# Nanobody recognition of a YqaJ recombinase domain protein

The target is a YqaJ viral recombinase domain-containing protein from Alphaproteobacteria, and the binder is a 120-residue nanobody.

Target sequence: MIDASSFSSRHNAFWSNYTPTSEHYVRRINLEYAERWSPPLDKPMVPIRAALVAELAFARVCAKLSDIQADKIENIALADARRRMRPLLQDPLTLDHSITPEEDSQTSHMERILHSFFISKKKRIITRPVFAGCGYIDTSEGDIVIGGCLYEIKTVDRPFRSMDVRQLITYCALNNQSKQFDITNIGIINPRRGLYFEASVDAVSYEISGVSIQNLYDFIVHAISSGDISR

Starting nanobody: QGQLVESGGGLVQPGGSLRLSCADAGSIDGILIMGWYRQAPGKERELVARIFAVGIAEYADFVKGRFTISRDNAKSTLYLQMNSLKPEDTAMYYCAKRLKIGLRRSETYWGQGTRVTVSA

Backbone model:
Amino acid sequence: MIDASSFSSRHNAFWSNYTPTSEHYVRRINLEYAERWSPPLDKPMVPIRAALVAELAFARVCAKLSDIQADKIENIALADARRRMRPLLQDPLTLDHSITPEEDSQTSHMERILHSFFISKKKRIITRPVFAGCGYIDTSEGDIVIGGCLYEIKTVDRPFRSMDVRQLITYCALNNQSKQFDITNIGIINPRRGLYFEASVDAVSYEISGVSIQNLYDFIVHAISSGDISR
Amino acid sequence: QGQLVESGGGLVQPGGSLRLSCADAGSIDGILIMGWYRQAPGKERELVARIFAVGIAEYADFVKGRFTISRDNAKSTLYLQMNSLKPEDTAMYYCAKRLKIGLRRSETYWGQGTRVTVSA
């Protein structure tokens, strides 16, 4: 059993075969389709602390959307961010260091721009959606659904990559099997860079594979159900 | 999309102040960025200040704290408060907005400009 993130970042033979134009599409996303909704953060930070700051920002937004009392948000969000990151690290003790004033400044910036982005859509919000597993893919947690759009939050200072699109399409394939959410669009948000991208799953499928989104879902579900996912 | 109409330009002495306004008759839904640009004779148009939909402002380096951009959503108006004006601020000032129209479409709209002259 693997998670959707692992499937999307591995199995390059599958992805090359079934999504042969994905690198071209992602280049166009970065050059043409991404939009800036906020200034970028230019101050460098150690990668584990940068990841903690971003997770903390999103945890604060989730707490606000759940109507948690303002004076309790920081402690709840910090505990949640540390808990989510701890299993991902070989040496998690650096997570327990106090939040510095610079780290808090960046957290507050990303919290503000994420919250503003989400509420500006004026649609129903589902934070941290849980997708039922399928075949060799276990239950997987996404970041946020707003209306009919599934978003993933990317927090490193890098361009969007084909694996970011793969991850979203993998969640959509799981959802197509389970029918848990009404998802017709995907988006990628990078609050550190102040950039985002949105598209319909139909447009994405055409651009990366040349086939319908339903055919692409069928290819993914077949691969994860048949035991060929090791390739 | 609606028209952008600038006003508030004029002649002012060095060290003086002006407040530029940009009335936006169009929809406010989907605005990504609004901004002020300027163009002096014989020069290329350059960013002066912009404000993102999230309310965060950015300024060109030459502003150095002298100008303040703001937006009044109730009045659909963008402002540029210009203080400590210098002769090199003399230019035509343009309002612009970048509007997301559809899922994949964004357009930039420009006003006609308002003239600022700073001279002794």

The site spans a target loop from Glu35 to Pro40, a helix bearing Arg112, Ile113 and Ser116, and a strand running through Tyr196 to Ser200. The nanobody meets it with its three binding loops, CDR1, CDR2 and CDR3. Numbering is sequential along each chain and follows no antibody scheme.

All structures and outcomes here are computed rather than measured, and real binding may differ. Each step mutates the reference, the best design so far, and is compared with it.

## Step 1: Ile33Tyr and Val54Ala

Ile33 in CDR1 grazes target Arg36, while Val54 in CDR2 rests on the target helix at Ile113 and Ser116. With both mutated, predicted target engagement improves greatly, and the variant becomes the reference.

Binder Tyr33 still only grazes Arg36. Ala54 keeps the Ile113 contact and adds a backbone hydrogen bond to target Arg112. Binder Lys100 trades packing against target Tyr196 for a hydrogen bond and gains a salt bridge to target Glu198. The smaller alanine may let the backbone settle closer, but neither mutation is tested alone.

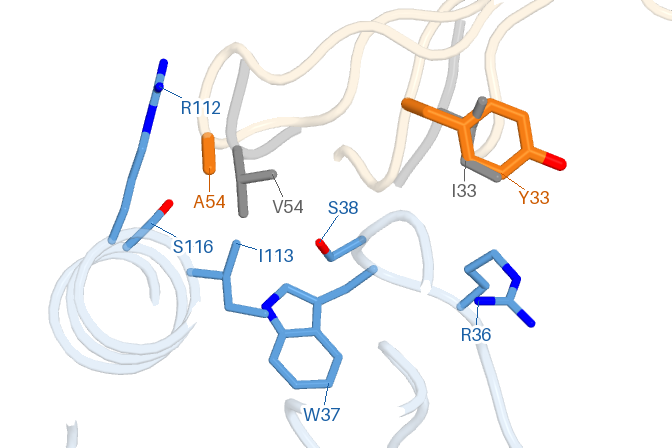
Val54Ala and Ile33Tyr, with old side chains gray, new ones orange, and target residues including Arg36, Arg112 and Ile113 blue. Dashes in these pictures mark polar contacts in a single prediction; the discussion ignores those that don't recur across predictions.

## Step 2: Arg50Tyr and Arg98Ile

Arg50 in CDR2 lies near the like-charged target Arg36, and Arg98 in CDR3 forms a salt bridge with target Glu35. The predicted effect on binding is strongly detrimental.

The variant cannot be placed reliably. Losing the salt bridge may outweigh any relief from repulsion.

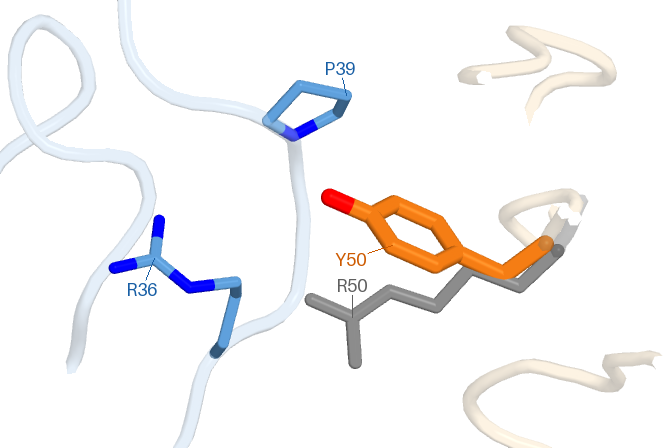
Arg50Tyr laid onto the earlier design's pose, beside target Arg36 and Pro39.

## Step 3: Asp29Ser and Phe52Val

Asp29 in CDR1 pairs with target Lys122, and Phe52 in CDR2 covers the target loop from Arg36 to Pro39. The computed verdict is worse binding.

The nanobody shifts, with Ser29 hydrogen-bonding to target Asp80 and Arg83, and Val52 against target Ala132. Without the charge and the broad ring, the original pose is probably harder to hold.

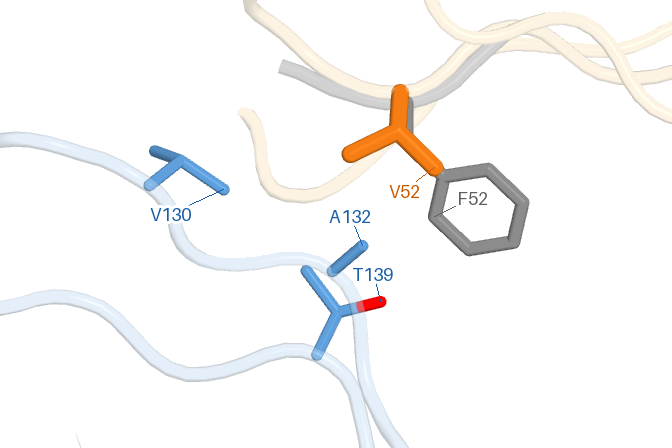
Phe52Val near target Val130, Ala132 and Thr139, with the old binder laid onto the new pose.

## Step 4: Phe52Asp and Ile56Gly

Alongside Phe52 on the target loop, binder Ile56 contacts target Pro39 and Arg112. Once both are replaced, the predicted interaction stays about as strong, and the reference is retained.

The pose differs, however: Asp52 hydrogen-bonds to target Thr94, which Gly56 just brushes. The tie therefore says little about what the original site tolerates.

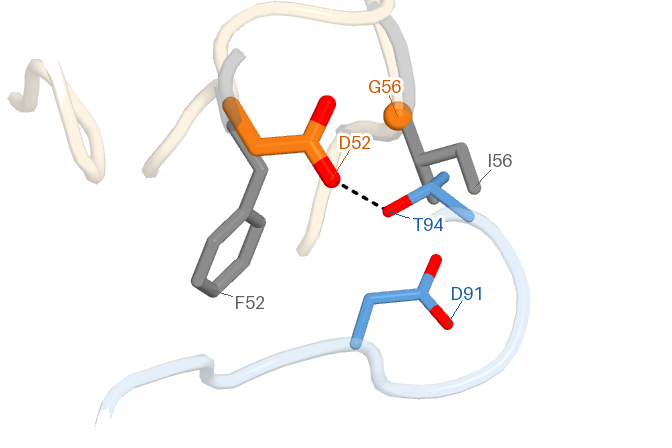
Phe52Asp and Ile56Gly near target Asp91 and Thr94, with the old binder laid onto the new pose.

## Step 5: Ile56Gln and Arg104Phe

Binder Ile56 lies against target Pro39 and Arg112, while Arg104 in CDR3 leans on target Tyr33 and hydrogen-bonds to it. The change is predicted to hurt binding badly.

Gln56 keeps only Pro39, and Phe104 moves to the target strand at Glu198 to Ser200. Binder Asp29 loses its salt bridge and Ala54 its helix contacts, suggesting a disturbance that spreads across the interface.

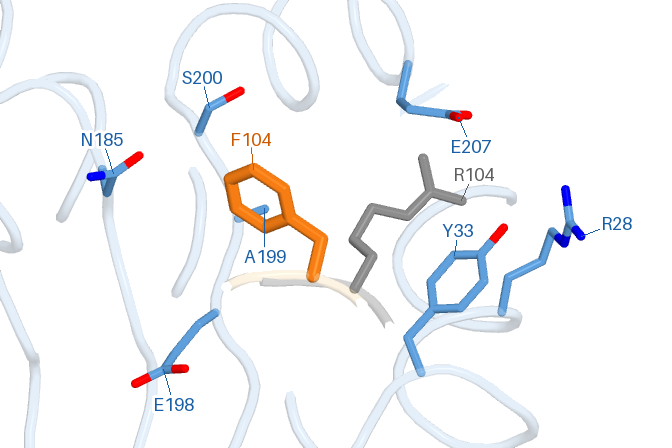
Arg104Phe with target Tyr33, Glu198, Ala199 and Ser200.

## Step 6: Ala54Val and Arg104Ile

Binder Ala54 engages target Arg112 and Ile113, and binder Arg104 engages target Tyr33. For this variant, the expected strength of binding shrinks.

Val54 keeps the backbone hydrogen bond but loses Ile113, while Ile104 rests on target Ala199. Valine may fit the helix less well, or a hydrophobic residue at 104 may pull CDR3 out of place.

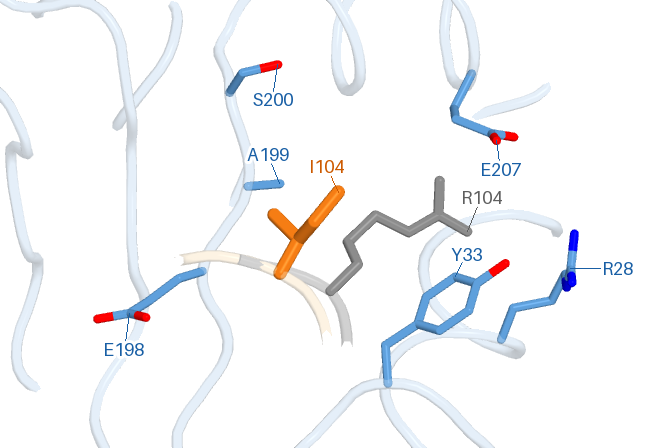
Arg104Ile with target Tyr33, Glu198 and Ala199.

## Step 7: Arg104Gly and Ser106Gly

In CDR3, Arg104 hydrogen-bonds to target Tyr33 and Ser106 to target Glu35. With two glycines, modelled engagement improves, and both are carried forward.

Gly104 makes no lasting contact, Gly106 only skims Glu35, and binder Lys100 returns from hydrogen bonding to packing against target Tyr196. These contacts do not explain the gain. Glycine may allow the loop a less strained conformation.

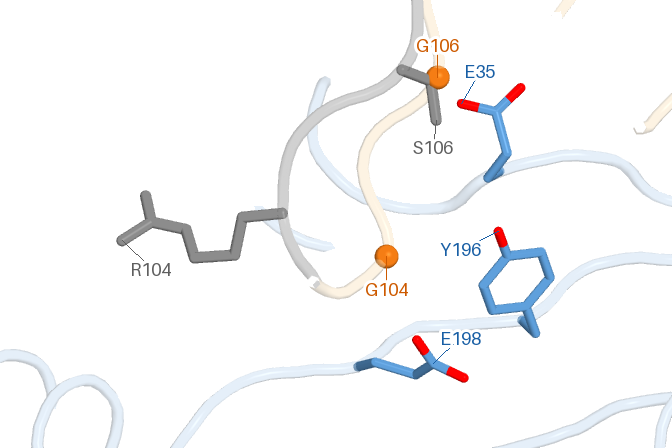
Arg104Gly and Ser106Gly with target Glu35, Tyr196 and Glu198, the old binder laid onto the new pose.

## Step 8: Ala54Asp and Ile56Asp

Both CDR2 residues contact target Arg112, with Ala54 also against target Ile113 and Ile56 against target Pro39. The computed effect on binding is severely detrimental.

The pose changes, leaving Asp54 on target Val46 and Asp56 without a regular partner. Despite the nearby arginine, burying carboxylates against nonpolar surface is probably too costly.

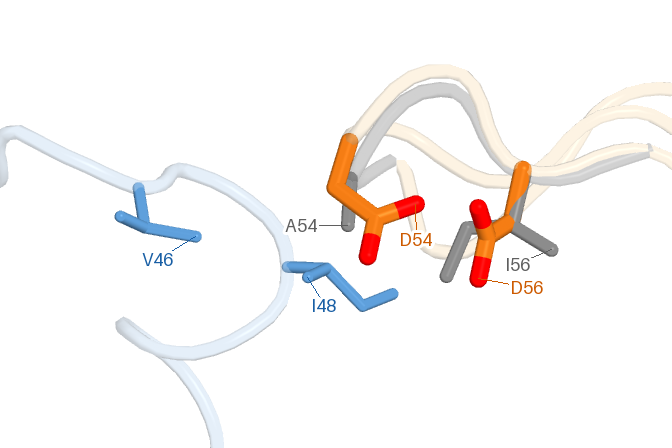
Ala54Asp and Ile56Asp near target Val46 and Ile48, with the old binder laid onto the new pose.

## Step 9: Ala53Leu and Gly55Asp

In CDR2, Ala53 scarcely reaches target Ser116, and Gly55 scarcely reaches target Arg112. The prediction is better binding, making this variant the reference.

Leu53 extends along the target helix over Ser116 and Ser120, while Asp55 remains at the edge of Arg112. Binder Ile56 loses target Arg112, and binder Glu58 loses target Pro39. The leucine's added packing plausibly outweighs these losses, though aspartate could contribute electrostatically.

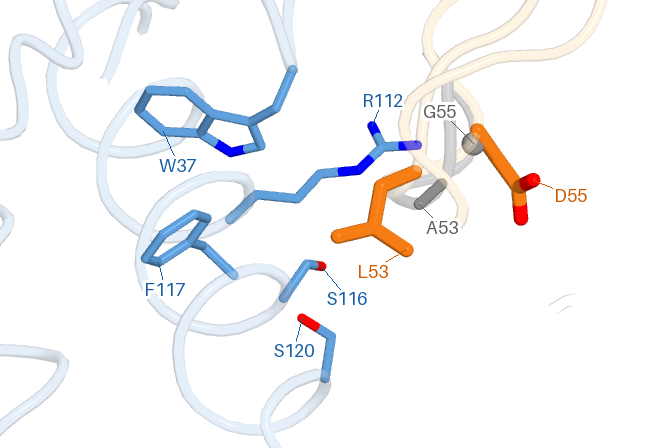
Ala53Leu and Gly55Asp with target Arg112, Ser116 and Ser120.

## Step 10: Leu32Tyr and Gly106Asn

Leu32 in CDR1 sits against target Glu35 and Tyr196, and binder Gly106 now makes a backbone hydrogen bond to that glutamate. Once the mutations are introduced, the modelled interaction weakens sharply.

Tyr32 hydrogen-bonds to target Lys121 and Tyr196, and Asn106 to Glu35. Yet binder Lys100 loses its packing against Glu35 and Tyr196 and lies near the positive Lys121. The larger side chains may displace it at a cost the new bonds cannot repay.

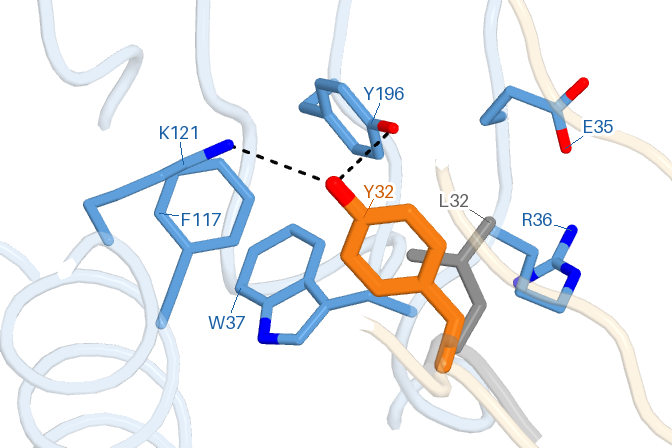
Leu32Tyr with target Glu35, Lys121 and Tyr196.

## Step 11: Leu53Phe and Ile56Trp

Binder Leu53 covers target Ser116 and Ser120, and binder Ile56 touches target Pro39. The change is expected to hurt binding greatly.

No dependable pose emerges. One or both aromatic rings may be too bulky for the space between CDR2 and the target.

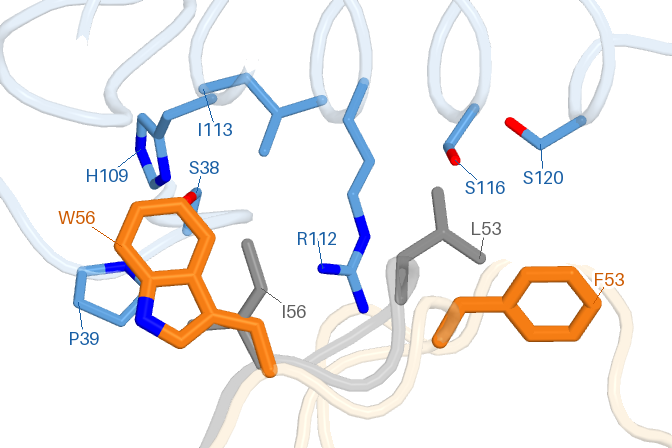
Ile56Trp and Leu53Phe laid onto the earlier design's pose, with target Pro39, Arg112 and Ser116.

## Step 12: Asp29Gln and Leu103Gln

Binder Asp29 pairs with target Lys122, while Leu103 in CDR3 lies across target Asn185 and Glu198 to Ser200. For this variant, predicted binding strength falls.

Gln29 finds no stable partner. Gln103 touches target Ala199 and hydrogen-bonds to Ser200, but binder Lys100 loses its bridge to Glu198. The new bonds apparently cannot replace the ion pairs and the leucine's broader packing.

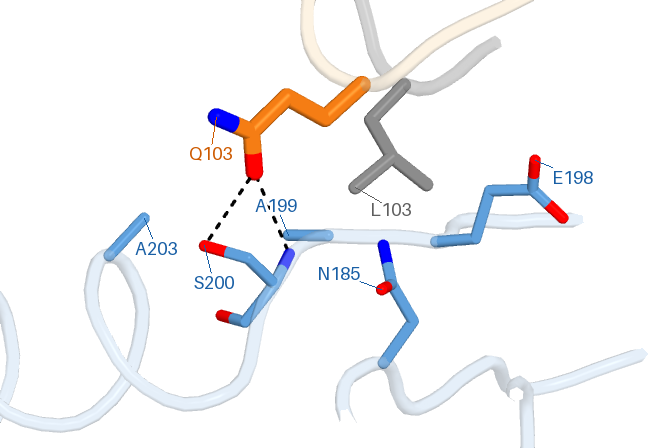
Leu103Gln with target Asn185, Glu198, Ala199 and Ser200.

## Step 13: Leu32Asn and Tyr33Arg

Binder Leu32 contacts target Glu35 and Tyr196, and binder Tyr33 lightly touches target Arg36. Predicted engagement is reduced relative to the reference.

Asn32 meets target Trp37 and hydrogen-bonds to Tyr196, while Arg33 bonds to the backbone of Arg36. Stripping water from these polar groups may cost more than their bonds return.

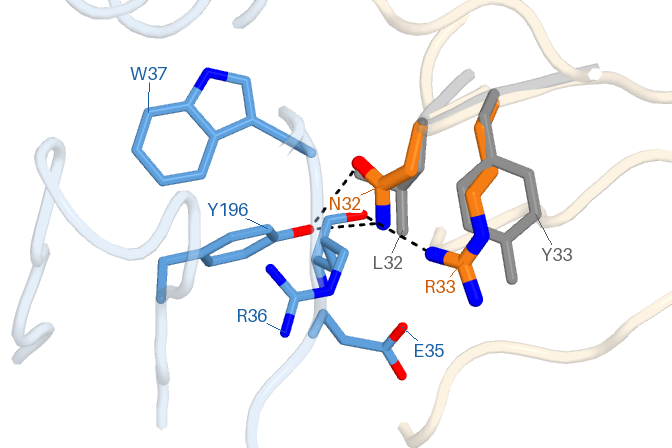
Leu32Asn and Tyr33Arg with target Glu35, Arg36, Trp37 and Tyr196.

## Step 14: Asp55Gly and Arg105Pro

Binder Asp55 grazes target Arg112. Arg105 in CDR3 forms a salt bridge with target Glu32 and rests on target Tyr33, close to the target's positive Arg28. The predicted effect on binding is about neutral, and the reference stands.

Gly55 still grazes Arg112, binder Ala54 gains packing there, and Pro105 has no persistent contact. Attraction and repulsion at 105 may roughly cancel. The result also fits Leu53 supplying the gain in step 9, without proving it.

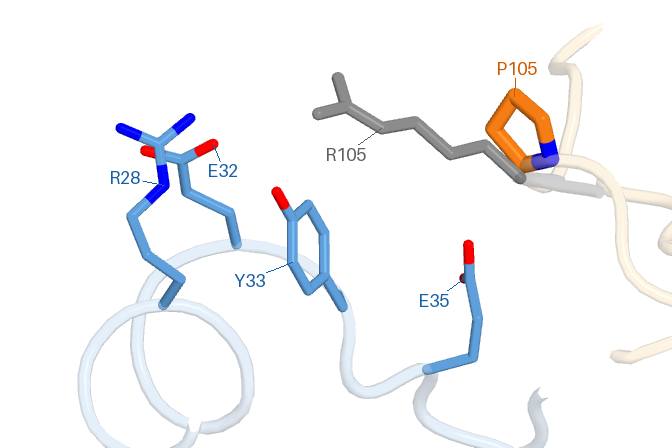
Arg105Pro with target Arg28, Glu32, Tyr33 and Glu35.

## The final design and the target's preferences

The best design is that of step 9, predicted to bind far better than the start through a confidently modelled interface. It carries Ile33Tyr, Ala53Leu, Val54Ala, Gly55Asp, Arg104Gly and Ser106Gly.

Final sequence: QGQLVESGGGLVQPGGSLRLSCADAGSIDGILYMGWYRQAPGKERELVARIFLADIAEYADFVKGRFTISRDNAKSTLYLQMNSLKPEDTAMYYCAKRLKIGLGRGETYWGQGTRVTVSA

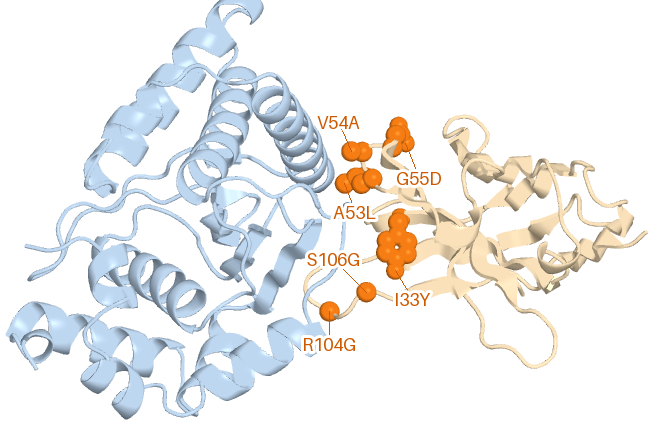
The final complex, with the target pale blue, the binder pale orange, and side chains that differ from the start as orange spheres.

Because the mutations come in pairs, preferences at single positions are inferences. In CDR2, the predictions favor nonpolar side chains of matched size: Phe52 over the target's Arg36 to Pro39 loop, Leu53 and a small Ala54 against its helix, and Ile56 on its Pro39. They also favor leucines at binder positions 32 and 103 against the target strand.

Around this packing, the favored design pairs binder Asp29, Arg98 and Lys100 with target Lys122, Glu35 and Glu198, respectively. Glycines suit binder positions 104 and 106, while 55 and 105 appear more tolerant.

The predictions disfavor paired aspartates at binder positions 54 and 56, paired aromatics at 53 and 56, large hydrophobic residues at 104, and trading the leucines at 32 or 103 for polar side chains, even when these add hydrogen bonds.